The target is a DUF3168 domain-containing protein, with the sequence: MTIQSEVRAPLATALAGVTASVYQSPPETIIAPACVIVSDSPYMESTLINGAVTKVKINFIISAVVAYNNNAGALDGLEQLCIQILGAMPAGYVVGVVERPTIMNVGTGSFLMSDISVSTYYTQENN

The starting design is a 65-residue minibinder: SDLSPEELFELYEELAEEAAGNEEFANFFLGANLRLQKARSDEERLEIARRTIERYRRMKAEAAQ

Folding the sequences together gives this model.
């Protein structure tokens, strides 16, 4: 068992129903609307380590990104995507905050983005 | 290769503006811009910019053939 198989992939699967492309990590190329799972800082925090068990808190940011074609429609789209993400979070996740929307420009193209802080726990028995 | 940080990001922005005329290239720079926003140090930002410029030029050259 790994963090990829027990945490990141299941999170991406849980988010699969949102109206956006879901990326388990920041890819080189993003197609909006997008839901990007980003490792937060700190990424892991030790909570229990002994000879039998390692337990960590794992912190992610989920970046919600939409095309910014006009102000009113883009904000509504981002808000809907954020609500979908919040509603799709698996059991055992703690949801922190949804950050204020920001504009990201790529030449003549504009995008609206918001970060959502989430965390969960991962436990592995030491062999 | 020997560009100052300021020169490197000037080139980056110039290429991003050029890329906006093509959906595939614009999507590539969207990904790069998100990684830049999440970078935790100036060194990481420079590496992302350098790698992005190199790969964009390769992508553009391949598309022209």
């Amino acid at each position: 068992m790994t963090i990829q198989s027990e945490v990141r992939a299941p999170l991406a699967t849980a988010l699969a129903g949102v109206t956006a492309s879901v990326y388990q990590s920041p890819p080189e190329t993003i197609i909006a609307p997008a839901c990007v799972i980003v490792s937060d800082s700190p990424y892991m925090e030790s909570t229990l380590i002994n000879g039998a068990v390692t337990k960590v808190k794992i912190n992610f940011i989920i970046s919600a990104v939409v095309a910014y074609n006009n102000n009113a429609g883009a904000l509504d789209g981002l808000e809907q995507l954020c609500i979908q993400i919040l509603g799709a979070m698996p059991a055992g996740y703690v949801v922190g905050v949804v950050e204020r929307p920001t504009i990201m420009n790529v030449g003549t193209g504009s995008f609206l983005m918001s970060d959502i802080s989430v965390s969960t726990y991962y436990t592995q028995e030491n062999n | 290769s020997d560009l100052s940080p300021e020169e490197l990001f000037e080139l980056y922005e110039e290429l991003a503006e050029e890329a906006a005329g093509n959906e595939e290239f614009a999507n590539f720079f969207l990904g790069a811009n998100l990684r830049l926003q999440k970078a935790r140090s100036d060194e990481e930002r420079l590496e992302i910019a350098r790698r992005t410029i190199e790969r964009y030029r390769r992508m553009k050259a391949e598309a022209a053939q």

No experimental measurements are involved, and all structures and binding effects described here are computational predictions.

The first trial makes the replacement L30F in the starting design, which serves as the template (the best design so far), and the variant scores far below it. Binder L30, on helix 2, rests against target I30, V106 and F111, whereas the phenylalanine variant cannot be placed reliably on the target. The patch is hydrophobic, but it may lack room for a rigid aromatic ring.

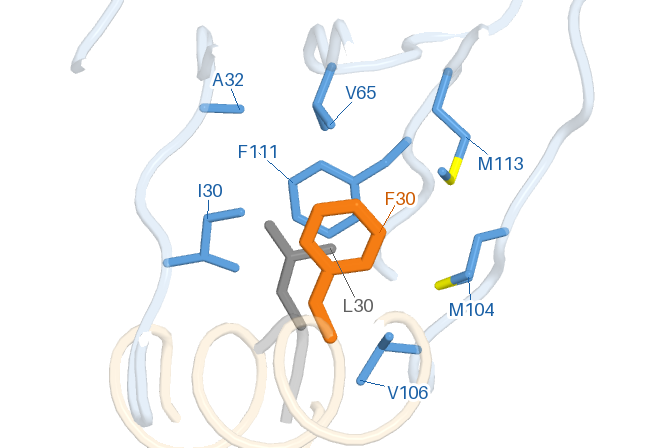
L30F is shown among target I30, A32, V65, M104, V106, F111 and M113, with the old side chain in gray, the new one in orange and the target residues in blue. In every panel, a dashed line is a polar contact in that particular model; the text goes by what most predictions agree on, which may be fewer bonds.

With E17N, on helix 1, predicted affinity is essentially unchanged. Asparagine keeps the glutamate's contact with target G107 and adds a hydrogen bond to the backbone of target T108. A bond to this loop may do little more than replace one to water, and the template keeps E17.

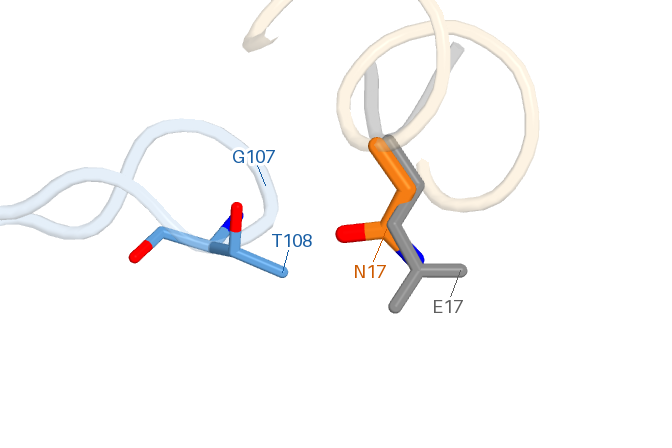
E17N is shown beside target G107 and T108.

The combination N27R+R35N+Q37I scores far below the template. Originally, binder N27 lies against target I30 and I31 and shares a backbone hydrogen bond with the former. Binder R35 meets target P26 and bonds to the backbone of P27, while binder Q37 covers target M104 and M113. The variant has no dependable binding arrangement, and the loss cannot be assigned to any one of these helix 2 replacements.

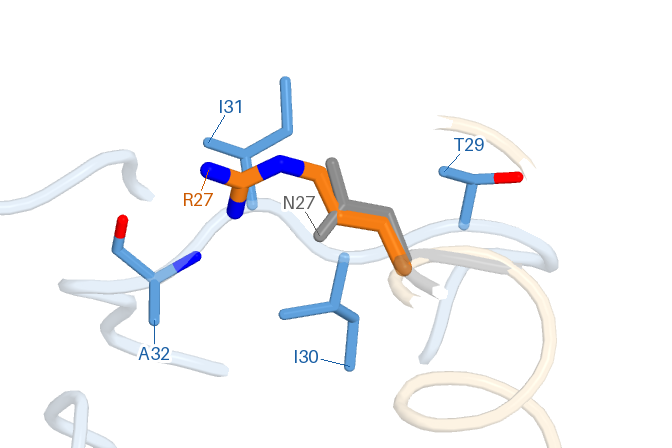
N27R is shown near target T29, I30, I31 and A32, with the variant laid onto the template's pose.

For N33T, on helix 2, predicted affinity is much higher. The asparagine touches target M104 and hydrogen-bonds to the backbone of target N105; threonine gives up that bond and sits against both M104 and V106. Its short, branched side chain carries a methyl group that probably suits these nonpolar strand residues. The gain comes even though binder L30 loses contact with target V106, and binder L34 with target P26. This variant becomes the template.

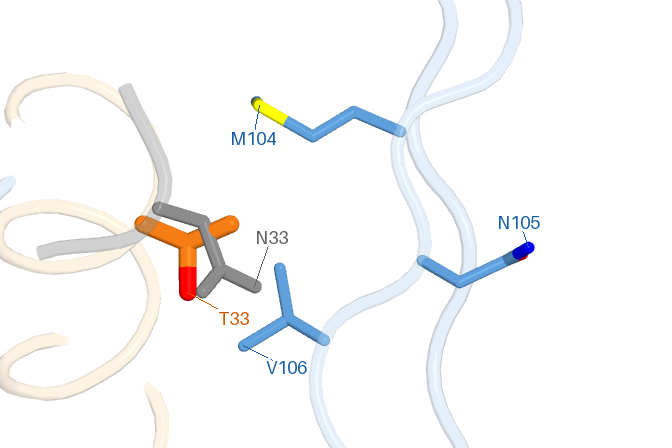
N33T is shown against target M104, N105 and V106.

Next, F29Y+T33V+L34Y scores below the new template and is set aside. Binder Y29 reaches target V106 and G107, where F29 only grazes V106, and binder V33 keeps V106 but loses M104. Binder Y34 adds target P26, S63 and M113 to the leucine's I30 and V36, with a hydrogen bond to S63. Elsewhere, binder L30 and R35 gain contacts, while E17, N27 and K38 lose their packing against target G107, I30 and V38, respectively. The binder may settle differently, but no single cause is isolated.

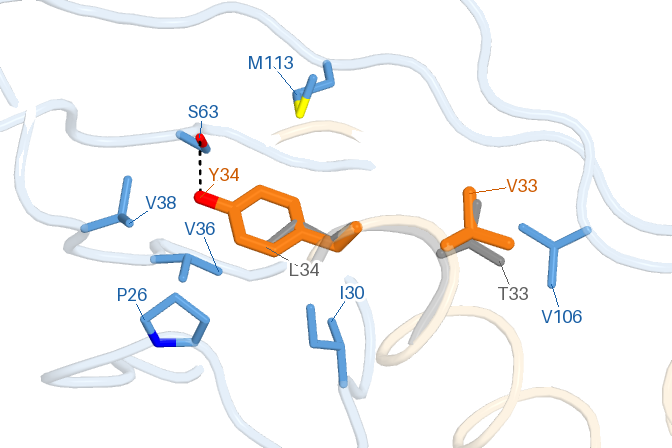
L34Y and T33V are shown with target P26, I30, V36, V38, S63, V106 and M113.

A26R scores about level with the template and is not retained. The alanine on helix 2 only brushes target V106, and arginine does no more than brush V106 and F111, which suggests a peripheral position.

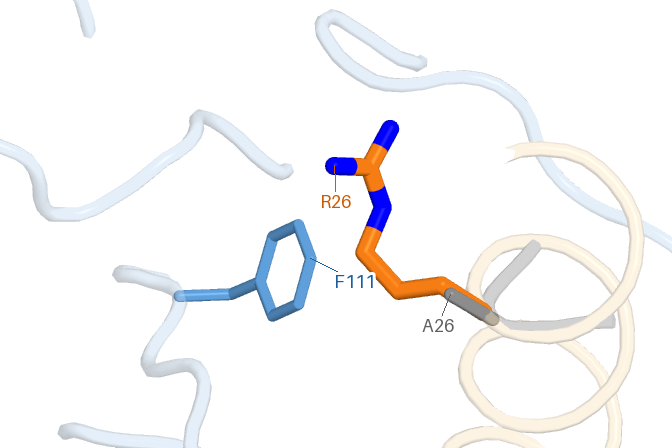
A26R is shown near target F111.

Predicted affinity for A26V+N27G+L30Y is much lower. No reliable complex emerges to compare with the template, where binder N27 meets target I30 and I31, and binder L30 meets target I30 and F111. An aromatic ring at position 30 recalls L30F, although glycine or valine could also weaken the start of helix 2.

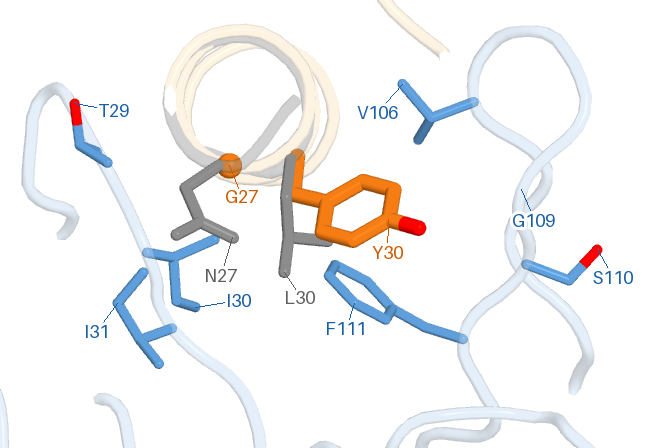
L30Y and N27G are shown with target T29, I30, I31, V106 and F111.

The trial of A32E+Q37R+R40L also scores far below the template. Binder position 32 stays at the margin of target E28. Binder R37 leaves target M113 for M104 and forms hydrogen bonds to T102 and the backbone of I103. In the binder's loop, L40 settles on target S41, which R40 only skims. Meanwhile, binder R35 loses its bond to the backbone of target P27. The new contacts apparently fail to compensate, though the responsible replacement is unknown.

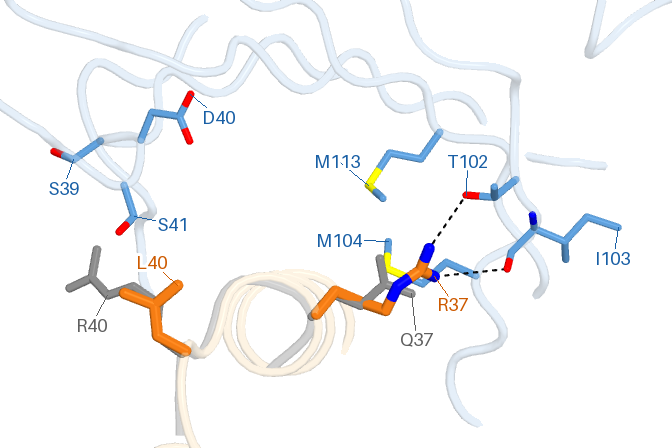
Q37R and R40L are shown with target S39, D40, S41, T102, I103, M104 and M113.

F28K gives a much lower predicted affinity. In the template, binder F28 makes only glancing contact with target E28 and T29, yet the lysine variant finds no convincing placement. The contacts do not explain so large an effect; a nonpolar residue here may help support the binder's own fold.

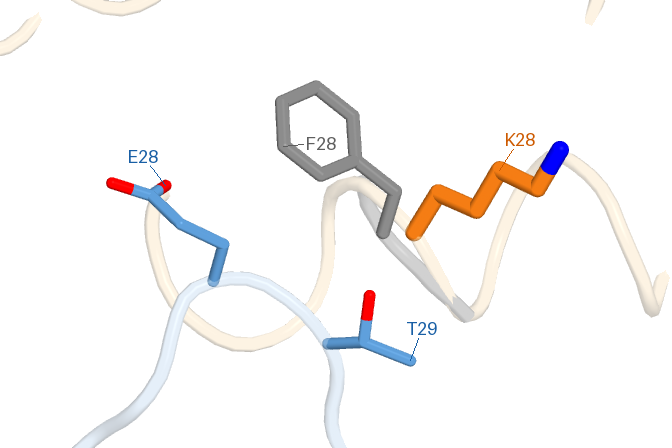
F28K is shown beside target E28 and T29.

With A32N+L34G+K38N, the design scores far below the template, and its position on the target becomes uncertain. The replacements remove binder L34, which lies on target I30 and V36, and binder K38, which touches target V38, hydrogen-bonds to S63 and forms a salt bridge with D115. Lost packing, lost charge and a glycine within the helix are all plausible contributors.

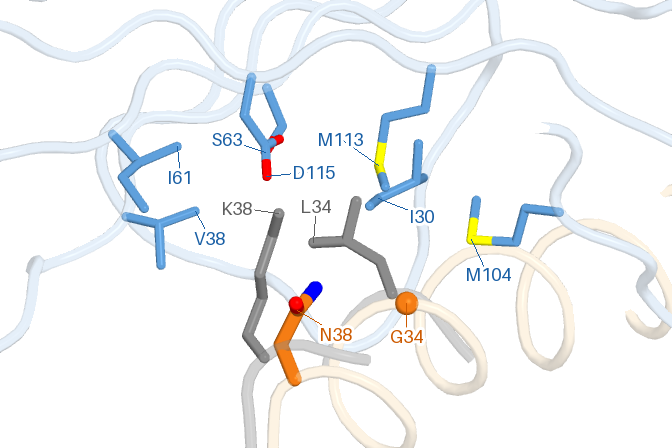
K38N and L34G are shown near target I30, V38, S63, M113 and D115, with the variant laid onto the template's pose.

F28L+L34F+K38R scores above the template. Where binder L34 reaches target I30 and V36, F34 also reaches P26, V38, S63, V65, M104 and M113, apparently filling a broad, mostly nonpolar hollow between the strands and a loop. Binder R38 preserves the lysine's interactions with target V38, S63 and D115 and adds M113, while binder L28 rests on target T29. The ring shows the largest change in contacts, but the gain belongs to the set, and all three replacements pass into the template alongside T33.

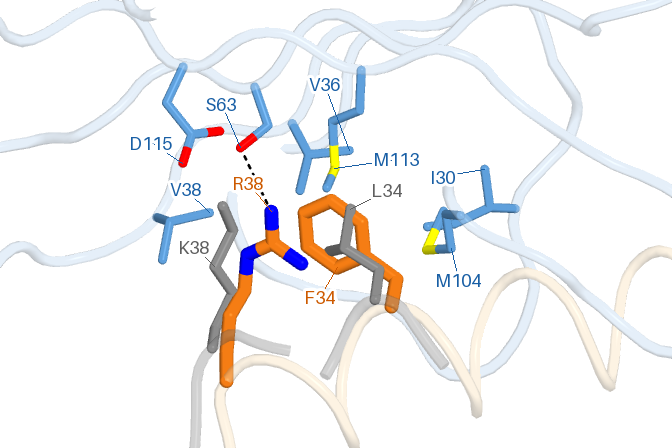
L34F and K38R are shown with target I30, V36, V38, S63, M104, M113 and D115.

Predicted affinity is lower with R38L than for this template. Leucine keeps contact with target V38 and reaches P26, but gives up M113, the hydrogen bond to S63 and the salt bridge with D115. Binder R35 also loses its packing against target P26. The site seems to favor a long side chain with a positive tip, and R38 stays.

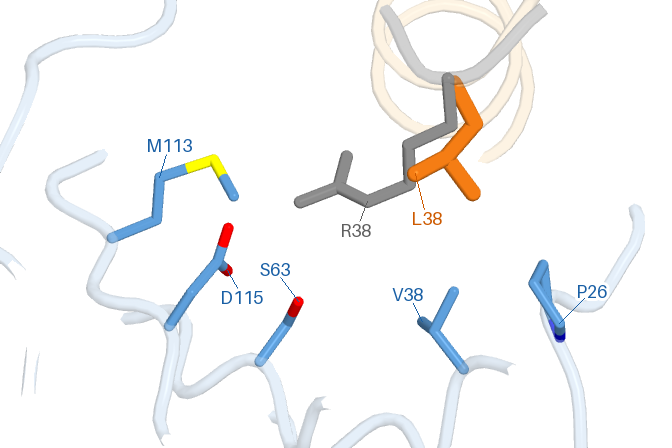
R38L is shown with target P26, V38, S63, M113 and D115.

N27A leaves predicted affinity about the same. Alanine loses the asparagine's packing against target I30 and I31 but retains the hydrogen bond to I30, which joins the two backbones. The asparagine side chain therefore appears dispensable, although it remains in the template.

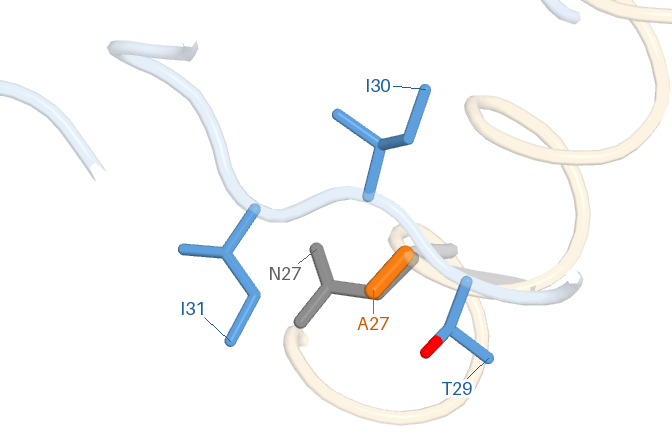
N27A is shown beside target T29, I30 and I31.

On helix 1, A20Q scores on a par with the template and is not carried forward. Alanine scarcely reaches target T108, whereas glutamine hydrogen-bonds to the backbone of target V106. Binder E17 loses its contact with target G107 at the same time, so the effects may cancel.

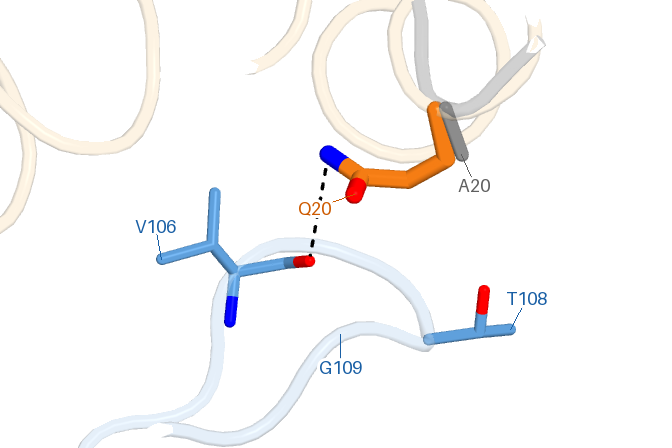
A20Q is shown near target V106, T108 and G109.

For N27A+F34S+A49V, predicted affinity is much lower, and the variant has no well-defined docking. N27A is neutral alone, and binder A49, on helix 3, has no consistent contact with the target. The likeliest cause is thus that a small, polar serine vacates the hollow around target V36, V65 and M113, although an effect of A49V on the fold cannot be excluded.

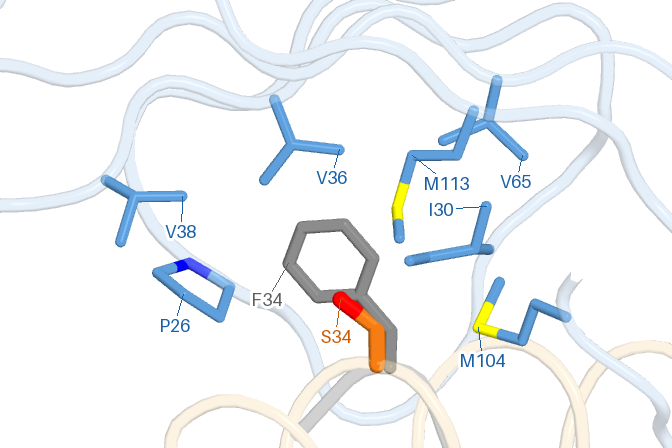
F34S is shown among target P26, I30, V36, V38, V65, M104 and M113, with the variant laid onto the template's pose.

E17W+L30F+R35A scores far below the template. Beforehand, binder E17 lies on target G107 and T108, binder L30 on target I30 and F111, and binder R35 along target P26 and P27; afterward, no trustworthy complex is predicted. L30F alone has a similar effect in the starting design and may suffice here, so little can be concluded about the other two replacements.

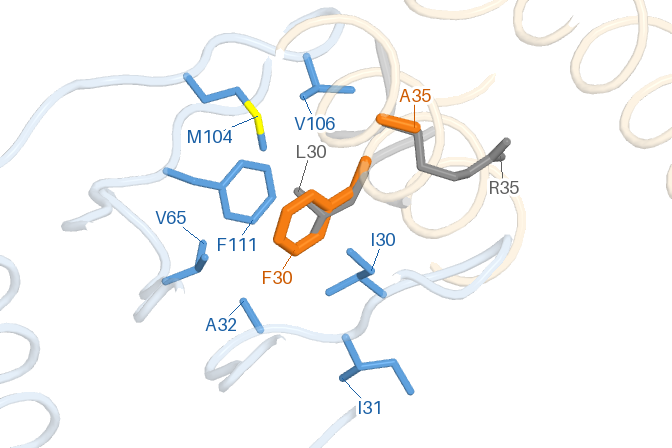
L30F and R35A are shown with target I30, I31, A32, V65, M104, V106 and F111.

Predicted affinity is likewise much lower for N27S+F29M+G31L, whose binding geometry is unresolved. In the template, binder N27 bonds to target I30, binder F29 grazes target V106, and binder G31 lightly touches the target loop from P27 to I30. Glycine may let helix 2 approach this loop where leucine would obstruct it, but G31L is not tested alone.

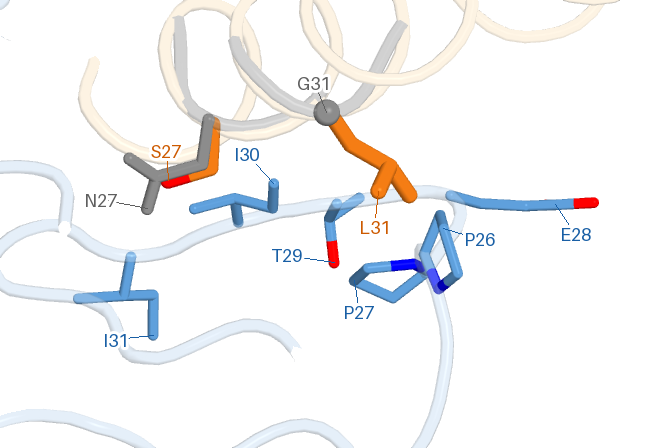
N27S and G31L are shown along target P26 to I31, with the variant laid onto the template's pose.

E17D+F29I+R51F scores below the template. The shorter binder D17 largely withdraws from target G107 and T108, while binder I29 makes firmer contact with target V106. On helix 3, F51 lies against target E28 but cannot form the salt bridge that R51 provides. The losses at positions 17 and 51 may outweigh the added packing, though their effects are not separated.

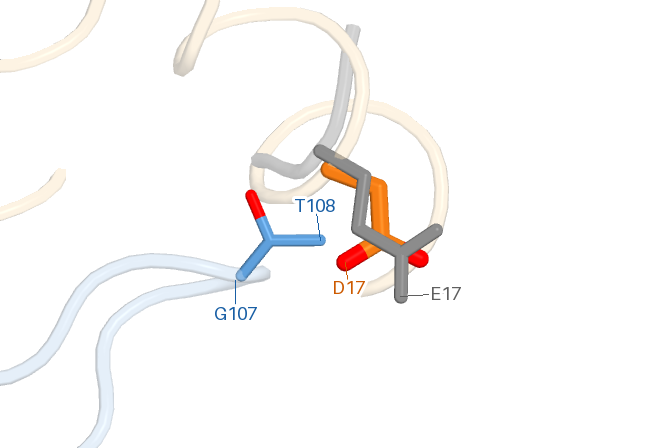
E17D is shown beside target G107 and T108.

The best design overall carries F28L+N33T+L34F+K38R, scores far above the starting design and has a confidently predicted interface. Its sequence is: SDLSPEELFELYEELAEEAAGNEEFANLFLGATFRLQRARSDEERLEIARRTIERYRRMKAEAAQ

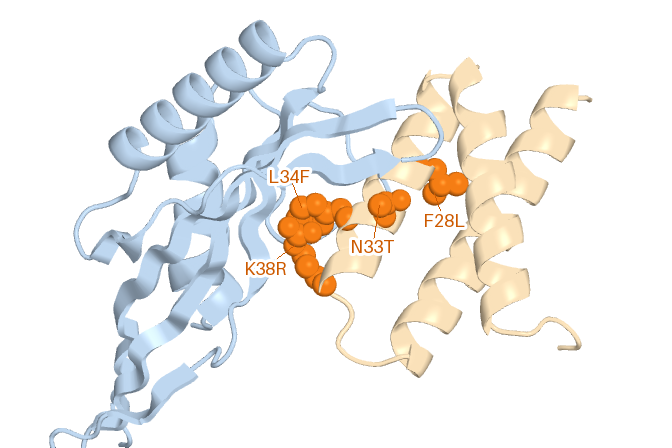
The whole final complex is shown with the target in pale blue, the binder in pale orange and the side chains that differ from the start as orange spheres.

Against this target, the predictions favor a binder whose helix 2 carries the interface with side chains matched in size to a largely nonpolar surface. These are leucine at position 30 against target I30 and F111, threonine at 33 against target M104 and V106, and phenylalanine at 34 in the hollow around target V36, V65 and M113. Position 38 favors arginine or lysine, able to reach target S63 and D115. Single replacements support the preferences at 30, 33 and 38, whereas that at 34 is inferred from combinations. Around this core, the best design keeps a nonpolar residue at 28, glycine at 31, R35 against target P26 and P27, and R51 and R55 paired with target E28.

The predictions disfavor an aromatic ring at binder position 30, lysine at 28, loss of the positive charge at 38 and, less directly, a small residue at 34 or a bulky one at 31. The single replacements tried at 17, 20, 26 and 27 leave predicted affinity about the same, even when they add a hydrogen bond.